How does an antibody hold a surface where oily side chains lie among charged ones? It has to cover the nonpolar atoms while finding a partner for any charge it takes out of water. That is the problem at this site on a histidine kinase from Pseudomonas, where helices and loops mix methionine, leucine and proline with arginine and glutamate.

Here is the target, which may be one domain of the protein: MSQEIQEPVGLRVLLVEDDATLRMLTTEVIEELDHQVTAVASAEAALELLPQREHDVLFTDIGLGGMSGIELTRRALAMDPTLRIVVASGYAFEREPGMEARVGVLIKPYDLNKIRQALADVQR

And here is the starting antibody Fv: VH: QITLKESGPTLVKPTQTLTLTCTVSGFSLTDYGVHWIRQPPGKALEWLGVILNNGRTDYNAAFMSRLTITKDNSKNQVVLTMNNMDPVDTATYYCARNGRFTMYFEYWGQGTLVTVSS VL: DIQMTQSPSSLSASVGDRVTITCKASQDIRFLLAWYQQKPGKAPKLLIYDASKLQTGVPDRFSGSGYGTDFTFTISSLQPEDIATYFCQQDFSLPFTFGQGTKLEIK

The two are predicted to dock like this:
């Protein structure tokens, strides 16, 4: 039996994914969960949006074409101590000291249920 | 080595404005925010606010009406300005830096005692 | 704001004793709690982060535990240099808040 039955709704998600097809598909899944998505193709584009504090969650691929999703995560938290982050990865990696509280890891391949749980796990 | 050091007046009269400067070394103000935290004698620490790497500030609502934090990235300086000082504001004032992914304070200045009295 | 309440307010113990201090949060903060040591006239020093993780360079006689609202800080064998005030801090939400401290003295 799931311990966390309350599901977040109406989250404002900033999605960072450089693959256009994955970006579109992932957007559709997150919107099916009743969240709002702003999707960008690069860490640099995300960093231009983050100062506005119009997002609750940063959802980023770890393997971006330029800056890694981990470095994006560090910079994002430095701009917004209230932000929560999901890092999507094709492989398991050890979170750095202190990441556990604000940064969730989601291992590919994932589906709607895994995304829903990842978003719930990083909630305040 | 990461260091922070507070400087400024140690005595301020009621109603005056306090200005303190935190000088940092060993990290860039474009990479990390710097927090101001105070401790009244014999009392708990109080978080005042932060200036973030991008220049945005977050203030504790209890102090927000009289608190301003600014910085100069090239001079490695963060400045606290607190208006309308009162004897209850007598405290040791610290600047501090959070951790890489946490808002626990890993590095602290030595602190400076500010006494507010006539 | 999240209130952090420590107990006891002060504590006297002998060298070699096991010392335990508690911190209660006014709401669930998961494991997002730190413990600090502050010696007279000095800035605080971070000892424990995320409730139970030892900060680099901190002796392993210090430890922490807890989740949710109830947290415990332990010194397994008190040393003379451990005379200090100890306090907790939550980083769950703004404003970040601190316990009022526990003053530890050697008998």
């Amino acid at each position: 039996m799931s311990q966390e039955i309350q599901e977040p709704v109406g989250l404002r998600v900033l999605l960072v994914e450089d693959d256009a097809t994955l970006r579109m598909l992932t957007t559709e899944v997150i919107e099916e969960l009743d969240h709002q998505v702003t999707a960008v193709a690069s860490a640099e584009a995300a960093l231009e949006l983050l100062p506005q504090r119009e997002h609750d969650v940063l959802f980023t691929d770890i393997g971006l074409g330029g800056m890694s999703g981990i470095e994006l995560t560090r910079r994002a938290l430095a701009m917004d101590p209230t932000l929560r982050i999901v890092v999507a990865s094709g492989y398991a990696f050890e979170r750095e000291p202190g990441m556990e509280a604000r940064v969730g890891v989601l291992i590919k391949p994932y589906d709607l249920n895994k995304i829903r749980q990842a978003l719930a796990d990083v909630q305040r | 080595q990461i260091t922070l050091k507070e400087s400024g007046p140690t005595l301020v009269k009621p109603t005056q404005t306090l200005t303190l400067t935190c000088t940092v070394s060993g990290f860039s103000l474009t990479d990390y925010g710097v927090h101001w935290i105070r401790q009244p004698p014999g009392k708990a620490l109080e978080w005042l606010g932060v200036i973030l790497n991008n220049g945005r500030t977050d203030y504790n609502a209890a102090f927000m009406s009289r608190l301003t934090i600014t910085k100069d990235n090239s001079k490695n300086q963060v400045v606290l300005t607190m208006n309308n000082m009162d004897p209850v504001d007598t405290a040791t004032y610290y600047c501090a830096r959070n951790g890489r992914f946490t808002m626990y304070f890993e590095y602290w200045g030595q602190g400076t005692l500010v006494t507010v009295s006539s | 704001d999240i209130q952090m309440t420590q107990s006891p307010s002060s504590l006297s113990a002998s060298v070699g004793d096991r010392v335990t201090i508690t911190c209660k949060a006014s709401q669930d903060i998961r494991f997002l709690l730190a413990w600090y040591q502050q010696k007279p006239g000095k800035a605080p020093k971070l000892l424990i982060y995320d409730a139970s993780k030892l900060q680099t360079g901190v002796p392993d006689r210090f430890s922490g535990s807890g989740y949710g609202t109830d947290f415990t800080f332990t010194i397994s064998s008190l040393q003379p240099e451990d005379i200090a005030t100890y306090f907790c801090q939550q980083d769950f939400s703004l404003p970040f808040t601190f316990g009022q401290g526990t003053k530890l003295e050697i008998k």

Numbering runs sequentially along each chain and follows no antibody convention. Every structure and every change in binding here is computed; none is measured. Each step is made on the working design, the best so far, and compared with it.

We begin in CDR-H3 with heavy-chain R100Y. The arginine forms a salt bridge with target E96, but also lies against the like charge of target R74. The variant comes out far behind in the prediction. It yields no reliable model of the complex, so we can only suspect that losing the salt bridge costs more than relieving the repulsion gains.

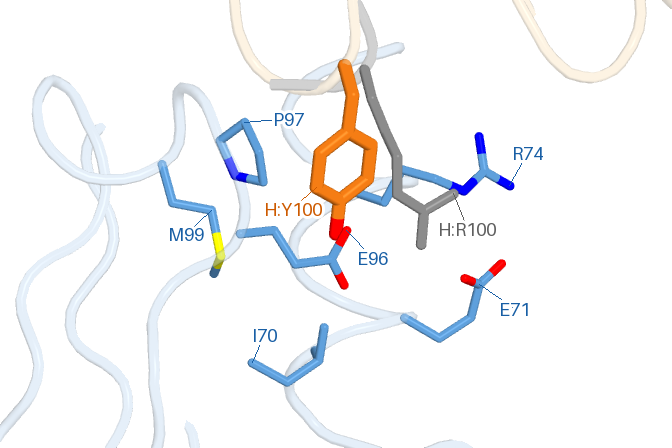
Heavy-chain R100Y is laid onto the earlier pose near target R74 and E96, with the old side chain gray, the new one orange and target residues blue. The close-ups each come from a single predicted structure, whose polar contacts are dashed; the text goes by what most predictions agree on, which may be fewer bonds.

Still on the starting design, take heavy-chain N53I+R100Y. The asparagine, in CDR-H2, touches target A78 and M79, while the arginine again sits by target R74 and E96. This pair is expected to enhance affinity, and it becomes the working design. Both new residues keep those neighbours, and heavy-chain F101 gains a backbone hydrogen bond to target R102, although heavy-chain D31 loses its salt bridge with target R74. Since the tyrosine alone fares so badly, N53I makes the difference, plausibly because isoleucine suits a nonpolar patch. Whether the tyrosine adds anything alongside it, we cannot tell.

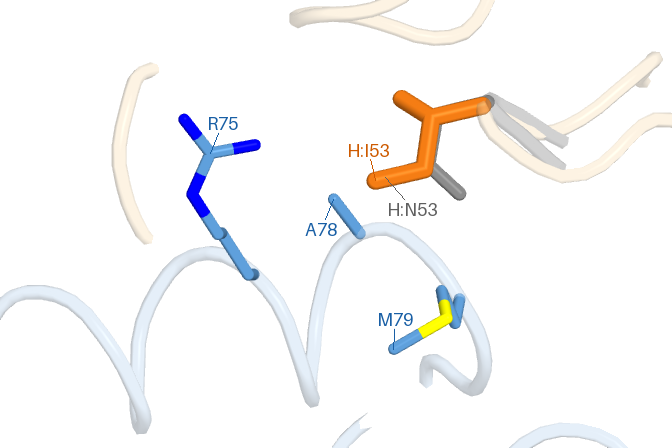
Heavy-chain N53I is shown with target R75, A78 and M79.

Next is heavy-chain D58F + light-chain R30F. The CDR-H2 aspartate pairs with target R53, and the CDR-L1 arginine hydrogen-bonds to the backbone of target A101. The result is far inferior by the score, with no dependable binding geometry. Phenylalanine can make neither polar interaction, which may be the reason, but we cannot divide the blame.

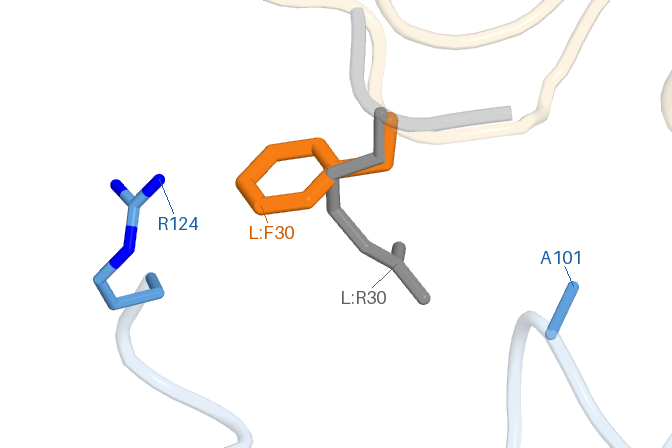
Light-chain R30F is laid onto the earlier pose beside target A101 and R124.

Heavy-chain D58A+T102Q changes that same partner of target R53, along with a CDR-H3 threonine resting against target R102. It is predicted to impair binding severely, and the antibody cannot be placed with confidence. The missing aspartate is a suspect shared with the previous step, though the longer glutamine could also crowd the interface.

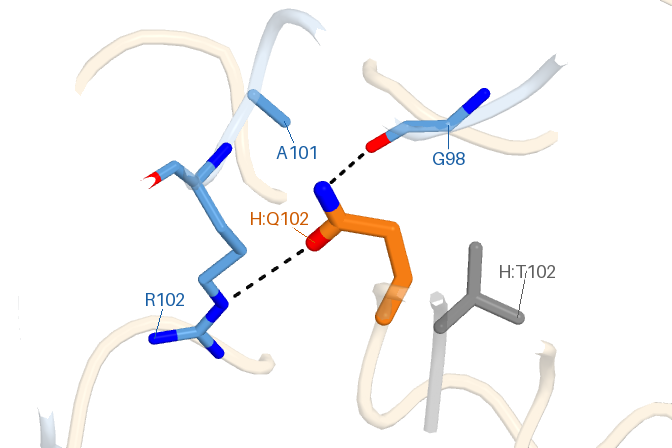
Heavy-chain T102Q appears with target G98, A101 and R102.

Now consider heavy-chain I53V+Y104S. The isoleucine lies on target A78 and M79, and the CDR-H3 tyrosine hydrogen-bonds to target R102. The pair is predicted to be very harmful. Valine retains both neighbours, but serine makes no lasting contact, and target R102 also loses heavy-chain T102 and a salt bridge with light-chain D50. That points toward a disturbed pocket around the arginine, although the smaller valine may contribute.

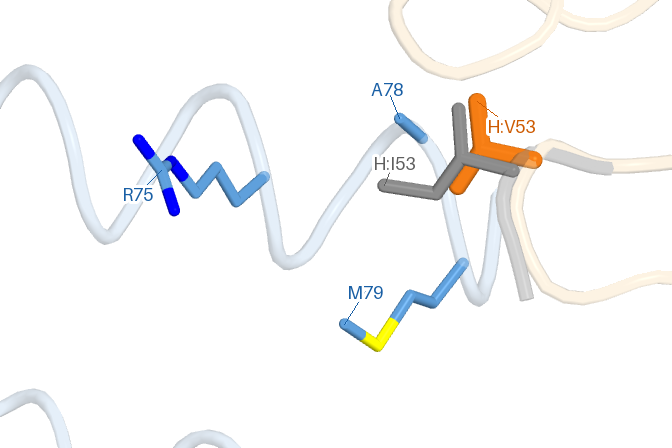
Heavy-chain I53V is drawn beside target R75, A78 and M79.

In heavy-chain R56W+F101S, the CDR-H2 arginine starts out against the like-charged target R53. The CDR-H3 phenylalanine nestles among target T73, R74, L77, E96, G98 and M99. Affinity is expected to fall sharply, and no trustworthy complex emerges. Serine would probably leave the ring's pocket empty, though we cannot separate that from the effect of a bulky tryptophan.

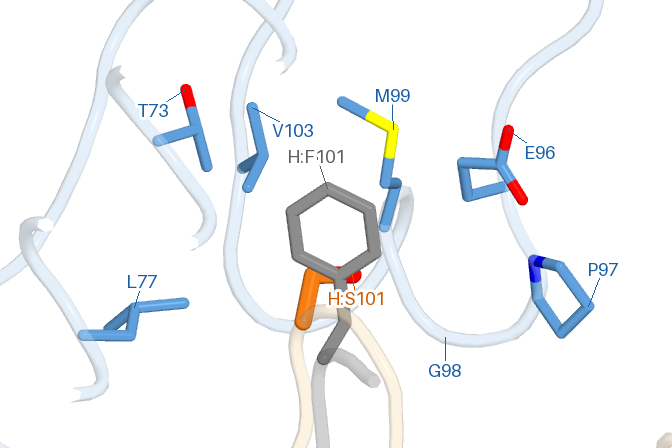
Heavy-chain F101S is shown among target T73, L77, E96, G98 and M99.

Turn to light-chain R30K+F96W. The arginine bonds to the backbone of target A101, while the CDR-L3 phenylalanine has no consistent target contact. This variant comes out ahead in the prediction, and we carry both substitutions forward. Lysine only brushes target D121 and Q123, but tryptophan reaches target P81, and light-chain L32 settles against target R102. A larger ring covering proline is an appealing explanation, though neither substitution is tested alone.

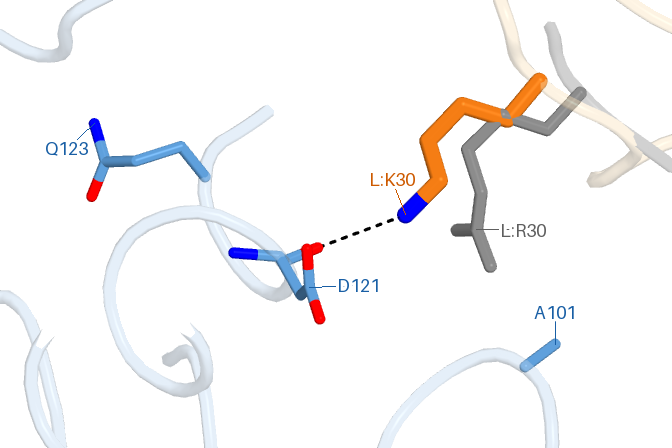
Light-chain R30K appears with target A101, D121 and Q123.

Heavy-chain L52G concerns a CDR-H2 leucine that spans target A78, M79 and P81. By the score, the variant is greatly inferior. Glycine just grazes target A78, so the likely cost is lost nonpolar contact, perhaps compounded by a more flexible loop.

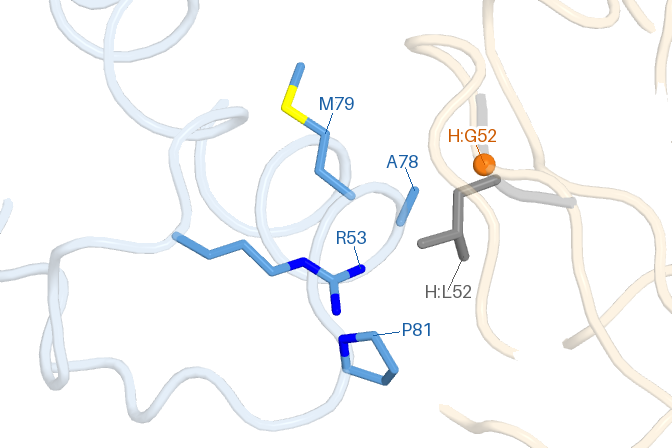
Heavy-chain L52G is drawn with target R53, A78, M79 and P81.

What about heavy-chain I53L+F101I? The isoleucine touches target R75, A78 and M79 and shares a backbone hydrogen bond with that alanine. The phenylalanine occupies its pocket between target L77 and M99. The pair is expected to reduce affinity greatly. Leucine keeps the neighbours but loses the hydrogen bond, while the new isoleucine reaches only target R74 and L77. Heavy-chain Y104 also loses its bond to target R102. Both replacements are hydrophobic, which suggests that shape matters at one or both positions.

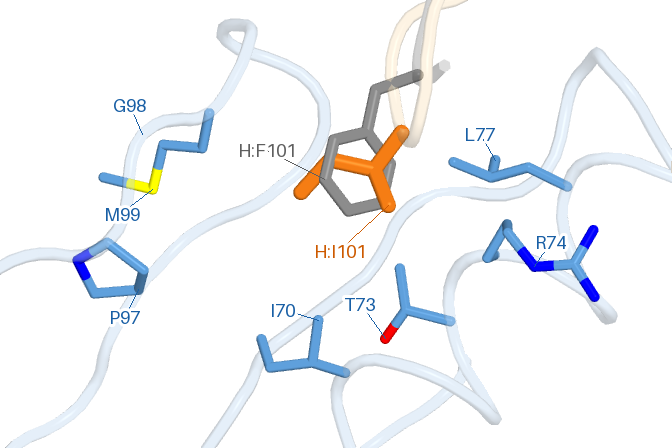
Heavy-chain F101I is shown among target T73, R74, L77 and M99.

Light-chain L94G changes a CDR-L3 leucine that leans on target T82. It is predicted to impair binding. Glycine makes no steady contact, and light-chain W96 comes away from target P81, so the leucine may also help position that nearby ring.

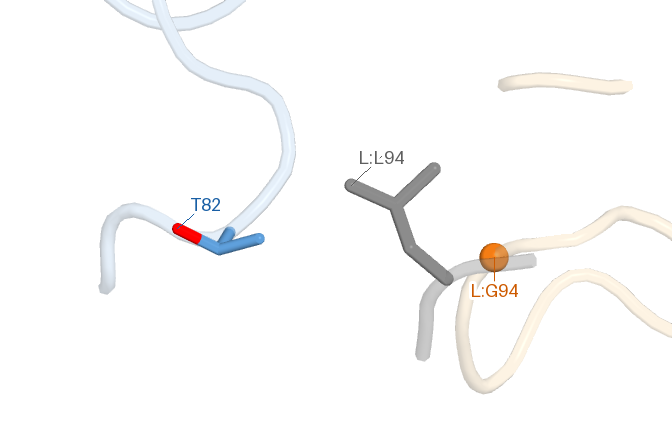
Light-chain L94G appears beside target T82.

Over in CDR-L2, light-chain D50F replaces an aspartate that forms a salt bridge with target R102. The prediction puts this far behind. We have no reliable structure to inspect, but a bulky neutral ring would presumably deprive the arginine of a countercharge and might crowd it too.

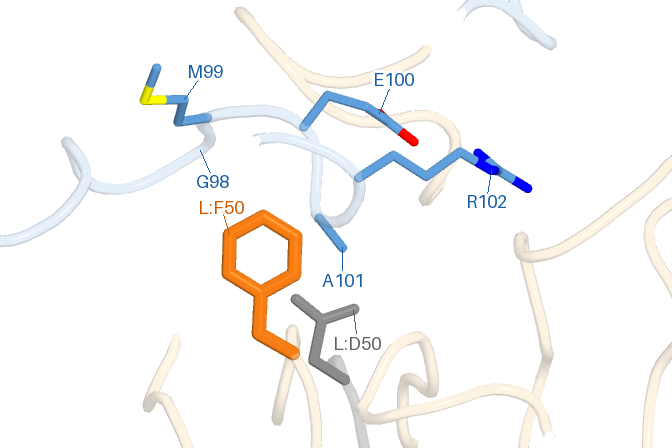
Light-chain D50F is drawn with target E100, A101 and R102.

Target R102 has another salt bridge, to the CDR-L3 aspartate changed in light-chain D91Q. This substitution is predicted to be highly harmful. The new residue offers a backbone hydrogen bond in place of the salt bridge, and the arginine loses contacts with heavy-chain F101, T102 and Y104. The charge seems to hold it where both chains can engage it.

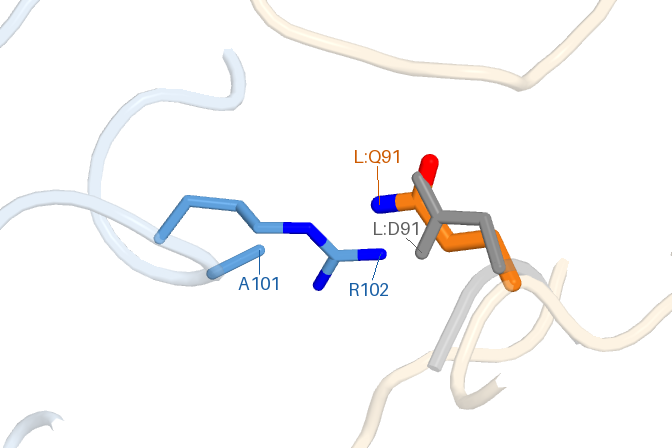
Light-chain D91Q is shown with target A101 and R102.

Light-chain F31R takes us to a CDR-L1 phenylalanine lying against target A101. The variant is superior by the score and becomes the working design. Arginine preserves that contact and adds both a salt bridge to target E100 and a hydrogen bond to its backbone. These gains apparently outweigh the loss of the backbone bond from heavy-chain F101 to target R102. Notice how arginine can do two jobs, packing with its stem and pairing with its tip.

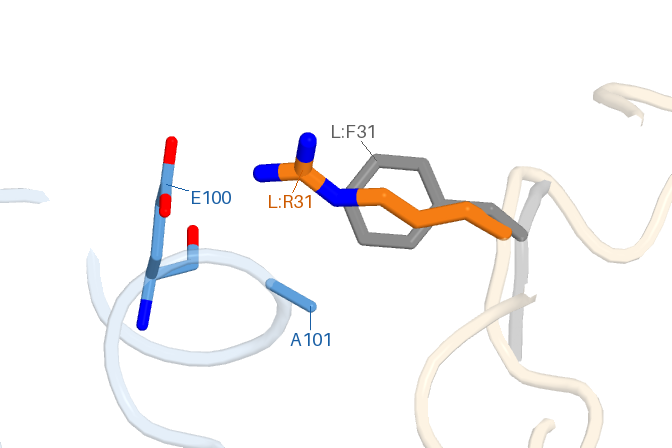
Light-chain F31R appears with target E100 and A101.

Heavy-chain R56E+D58W changes two neighbours of target R53, the arginine that shares its charge and the aspartate that pairs with it. Together they are expected to reduce affinity. Glutamate does form a salt bridge, but tryptophan hardly meets target R53, and contacts elsewhere slip, including that of heavy-chain L52 with target A78. Moving the acid may not make up for removing it from its original position.

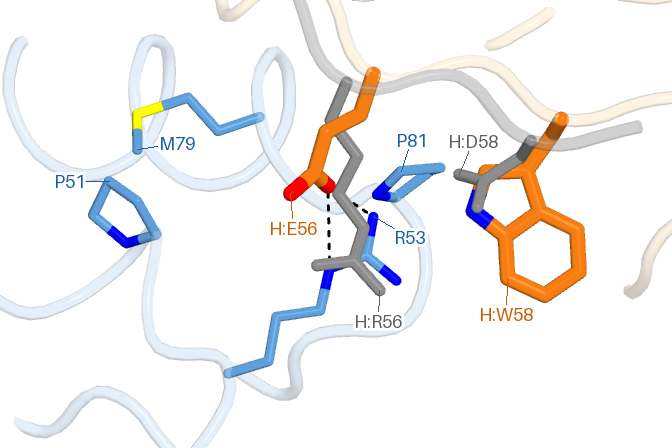
Heavy-chain R56E+D58W is drawn with target P51, R53, M79 and P81.

Light-chain K53L replaces a CDR-L2 lysine that pairs with target E100. It is predicted to be harmless but no real gain, so the working design keeps its lysine. Leucine has no lasting target contact. Perhaps the salt bridge is dispensable because light-chain R31 already engages the same glutamate.

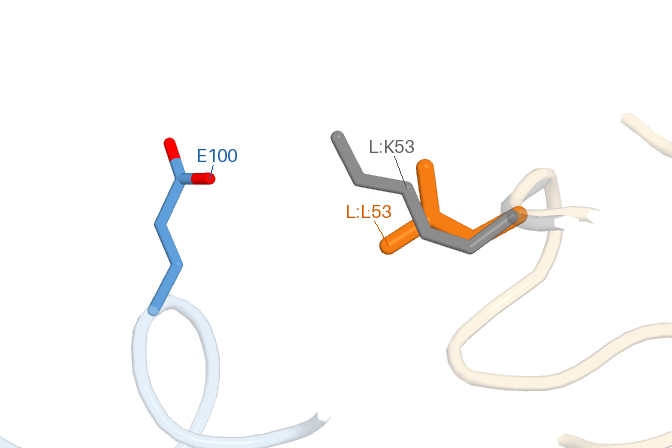
Light-chain K53L is shown beside target E100.

With heavy-chain Y104P, we revisit the tyrosine that lies against target R102 and hydrogen-bonds to it. The variant comes out behind in the prediction. Proline scarcely reaches the arginine, and although heavy-chain F101 gains contacts, CDR-H2 loses some with target A78 and M79. The missing aromatic ring and hydroxyl, or a constrained backbone, could be responsible.

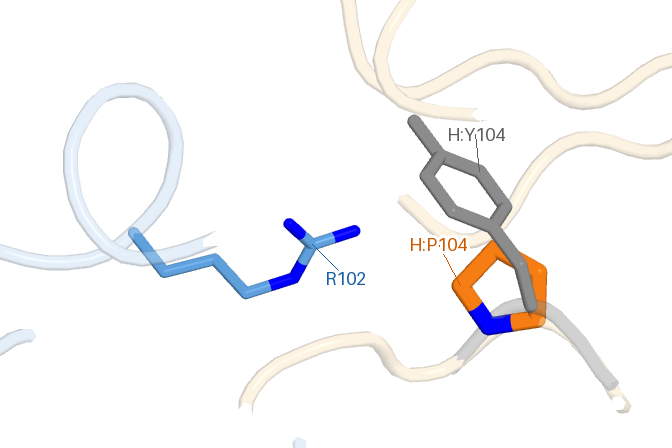
Heavy-chain Y104P appears beside target R102.

Now take heavy-chain R56M + light-chain L94S. The arginine sits against target R53, and in this working design the leucine only skims target P81 and T82. The combination is inferior by the score. Methionine keeps its contact without the charge repulsion, but serine loses touch with the target, and the backbone bond between heavy-chain I53 and target A78 disappears. Both smaller replacements for this leucine accompany setbacks, hinting at a supporting role, though here either substitution could be at fault.

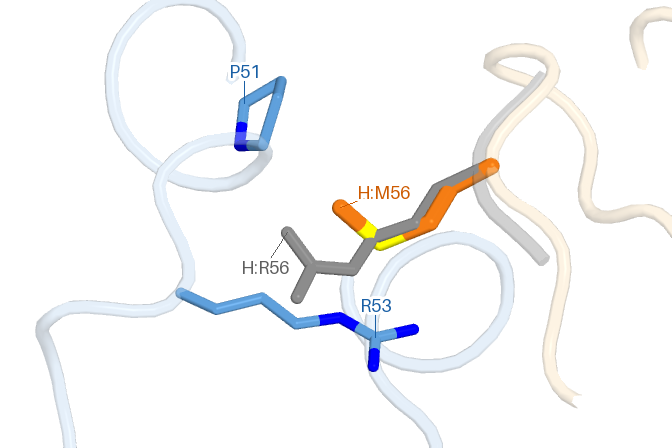
Heavy-chain R56M is drawn with target P51 and R53.

The best design overall therefore carries heavy-chain N53I+R100Y and light-chain R30K+F31R+F96W. It comes out far ahead of the start in the prediction, with a confidently modelled interface.

Here is its sequence: VH: QITLKESGPTLVKPTQTLTLTCTVSGFSLTDYGVHWIRQPPGKALEWLGVILINGRTDYNAAFMSRLTITKDNSKNQVVLTMNNMDPVDTATYYCARNGYFTMYFEYWGQGTLVTVSS VL: DIQMTQSPSSLSASVGDRVTITCKASQDIKRLLAWYQQKPGKAPKLLIYDASKLQTGVPDRFSGSGYGTDFTFTISSLQPEDIATYFCQQDFSLPWTFGQGTKLEIK

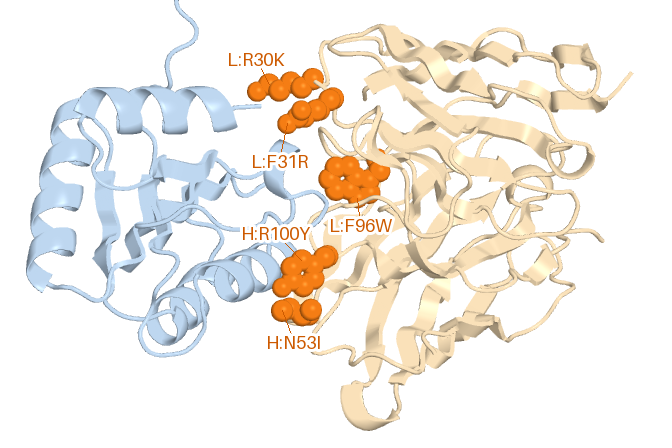
The whole final complex is shown with the target pale blue, the antibody pale orange and the side chains that differ from the start as orange spheres.

So what does this target want from a binder? The predictions favor an acidic and aromatic enclosure for target R102, built from light-chain D50 and D91 and heavy-chain Y104. They favor a phenylalanine at heavy-chain 101 in the pocket by target L77 and M99, and nonpolar cover for target A78, M79 and P81 from heavy-chain L52 and I53 and light-chain W96, with light-chain L94 alongside. Around these, they favor opposite charges, with light-chain R31 facing target E100 and heavy-chain D58 facing target R53. The cases for heavy-chain D58 and F101 and light-chain W96 rest on paired substitutions, so hold them more loosely.

What the predictions discourage is shrinking the nonpolar anchors or replacing the acids that meet target arginines with neutral side chains. They also caution against judging a contact in isolation: the salt bridge from light-chain K53 appears expendable, and the tyrosine at heavy-chain 100 comes out ahead only with the isoleucine at heavy-chain 53 in place.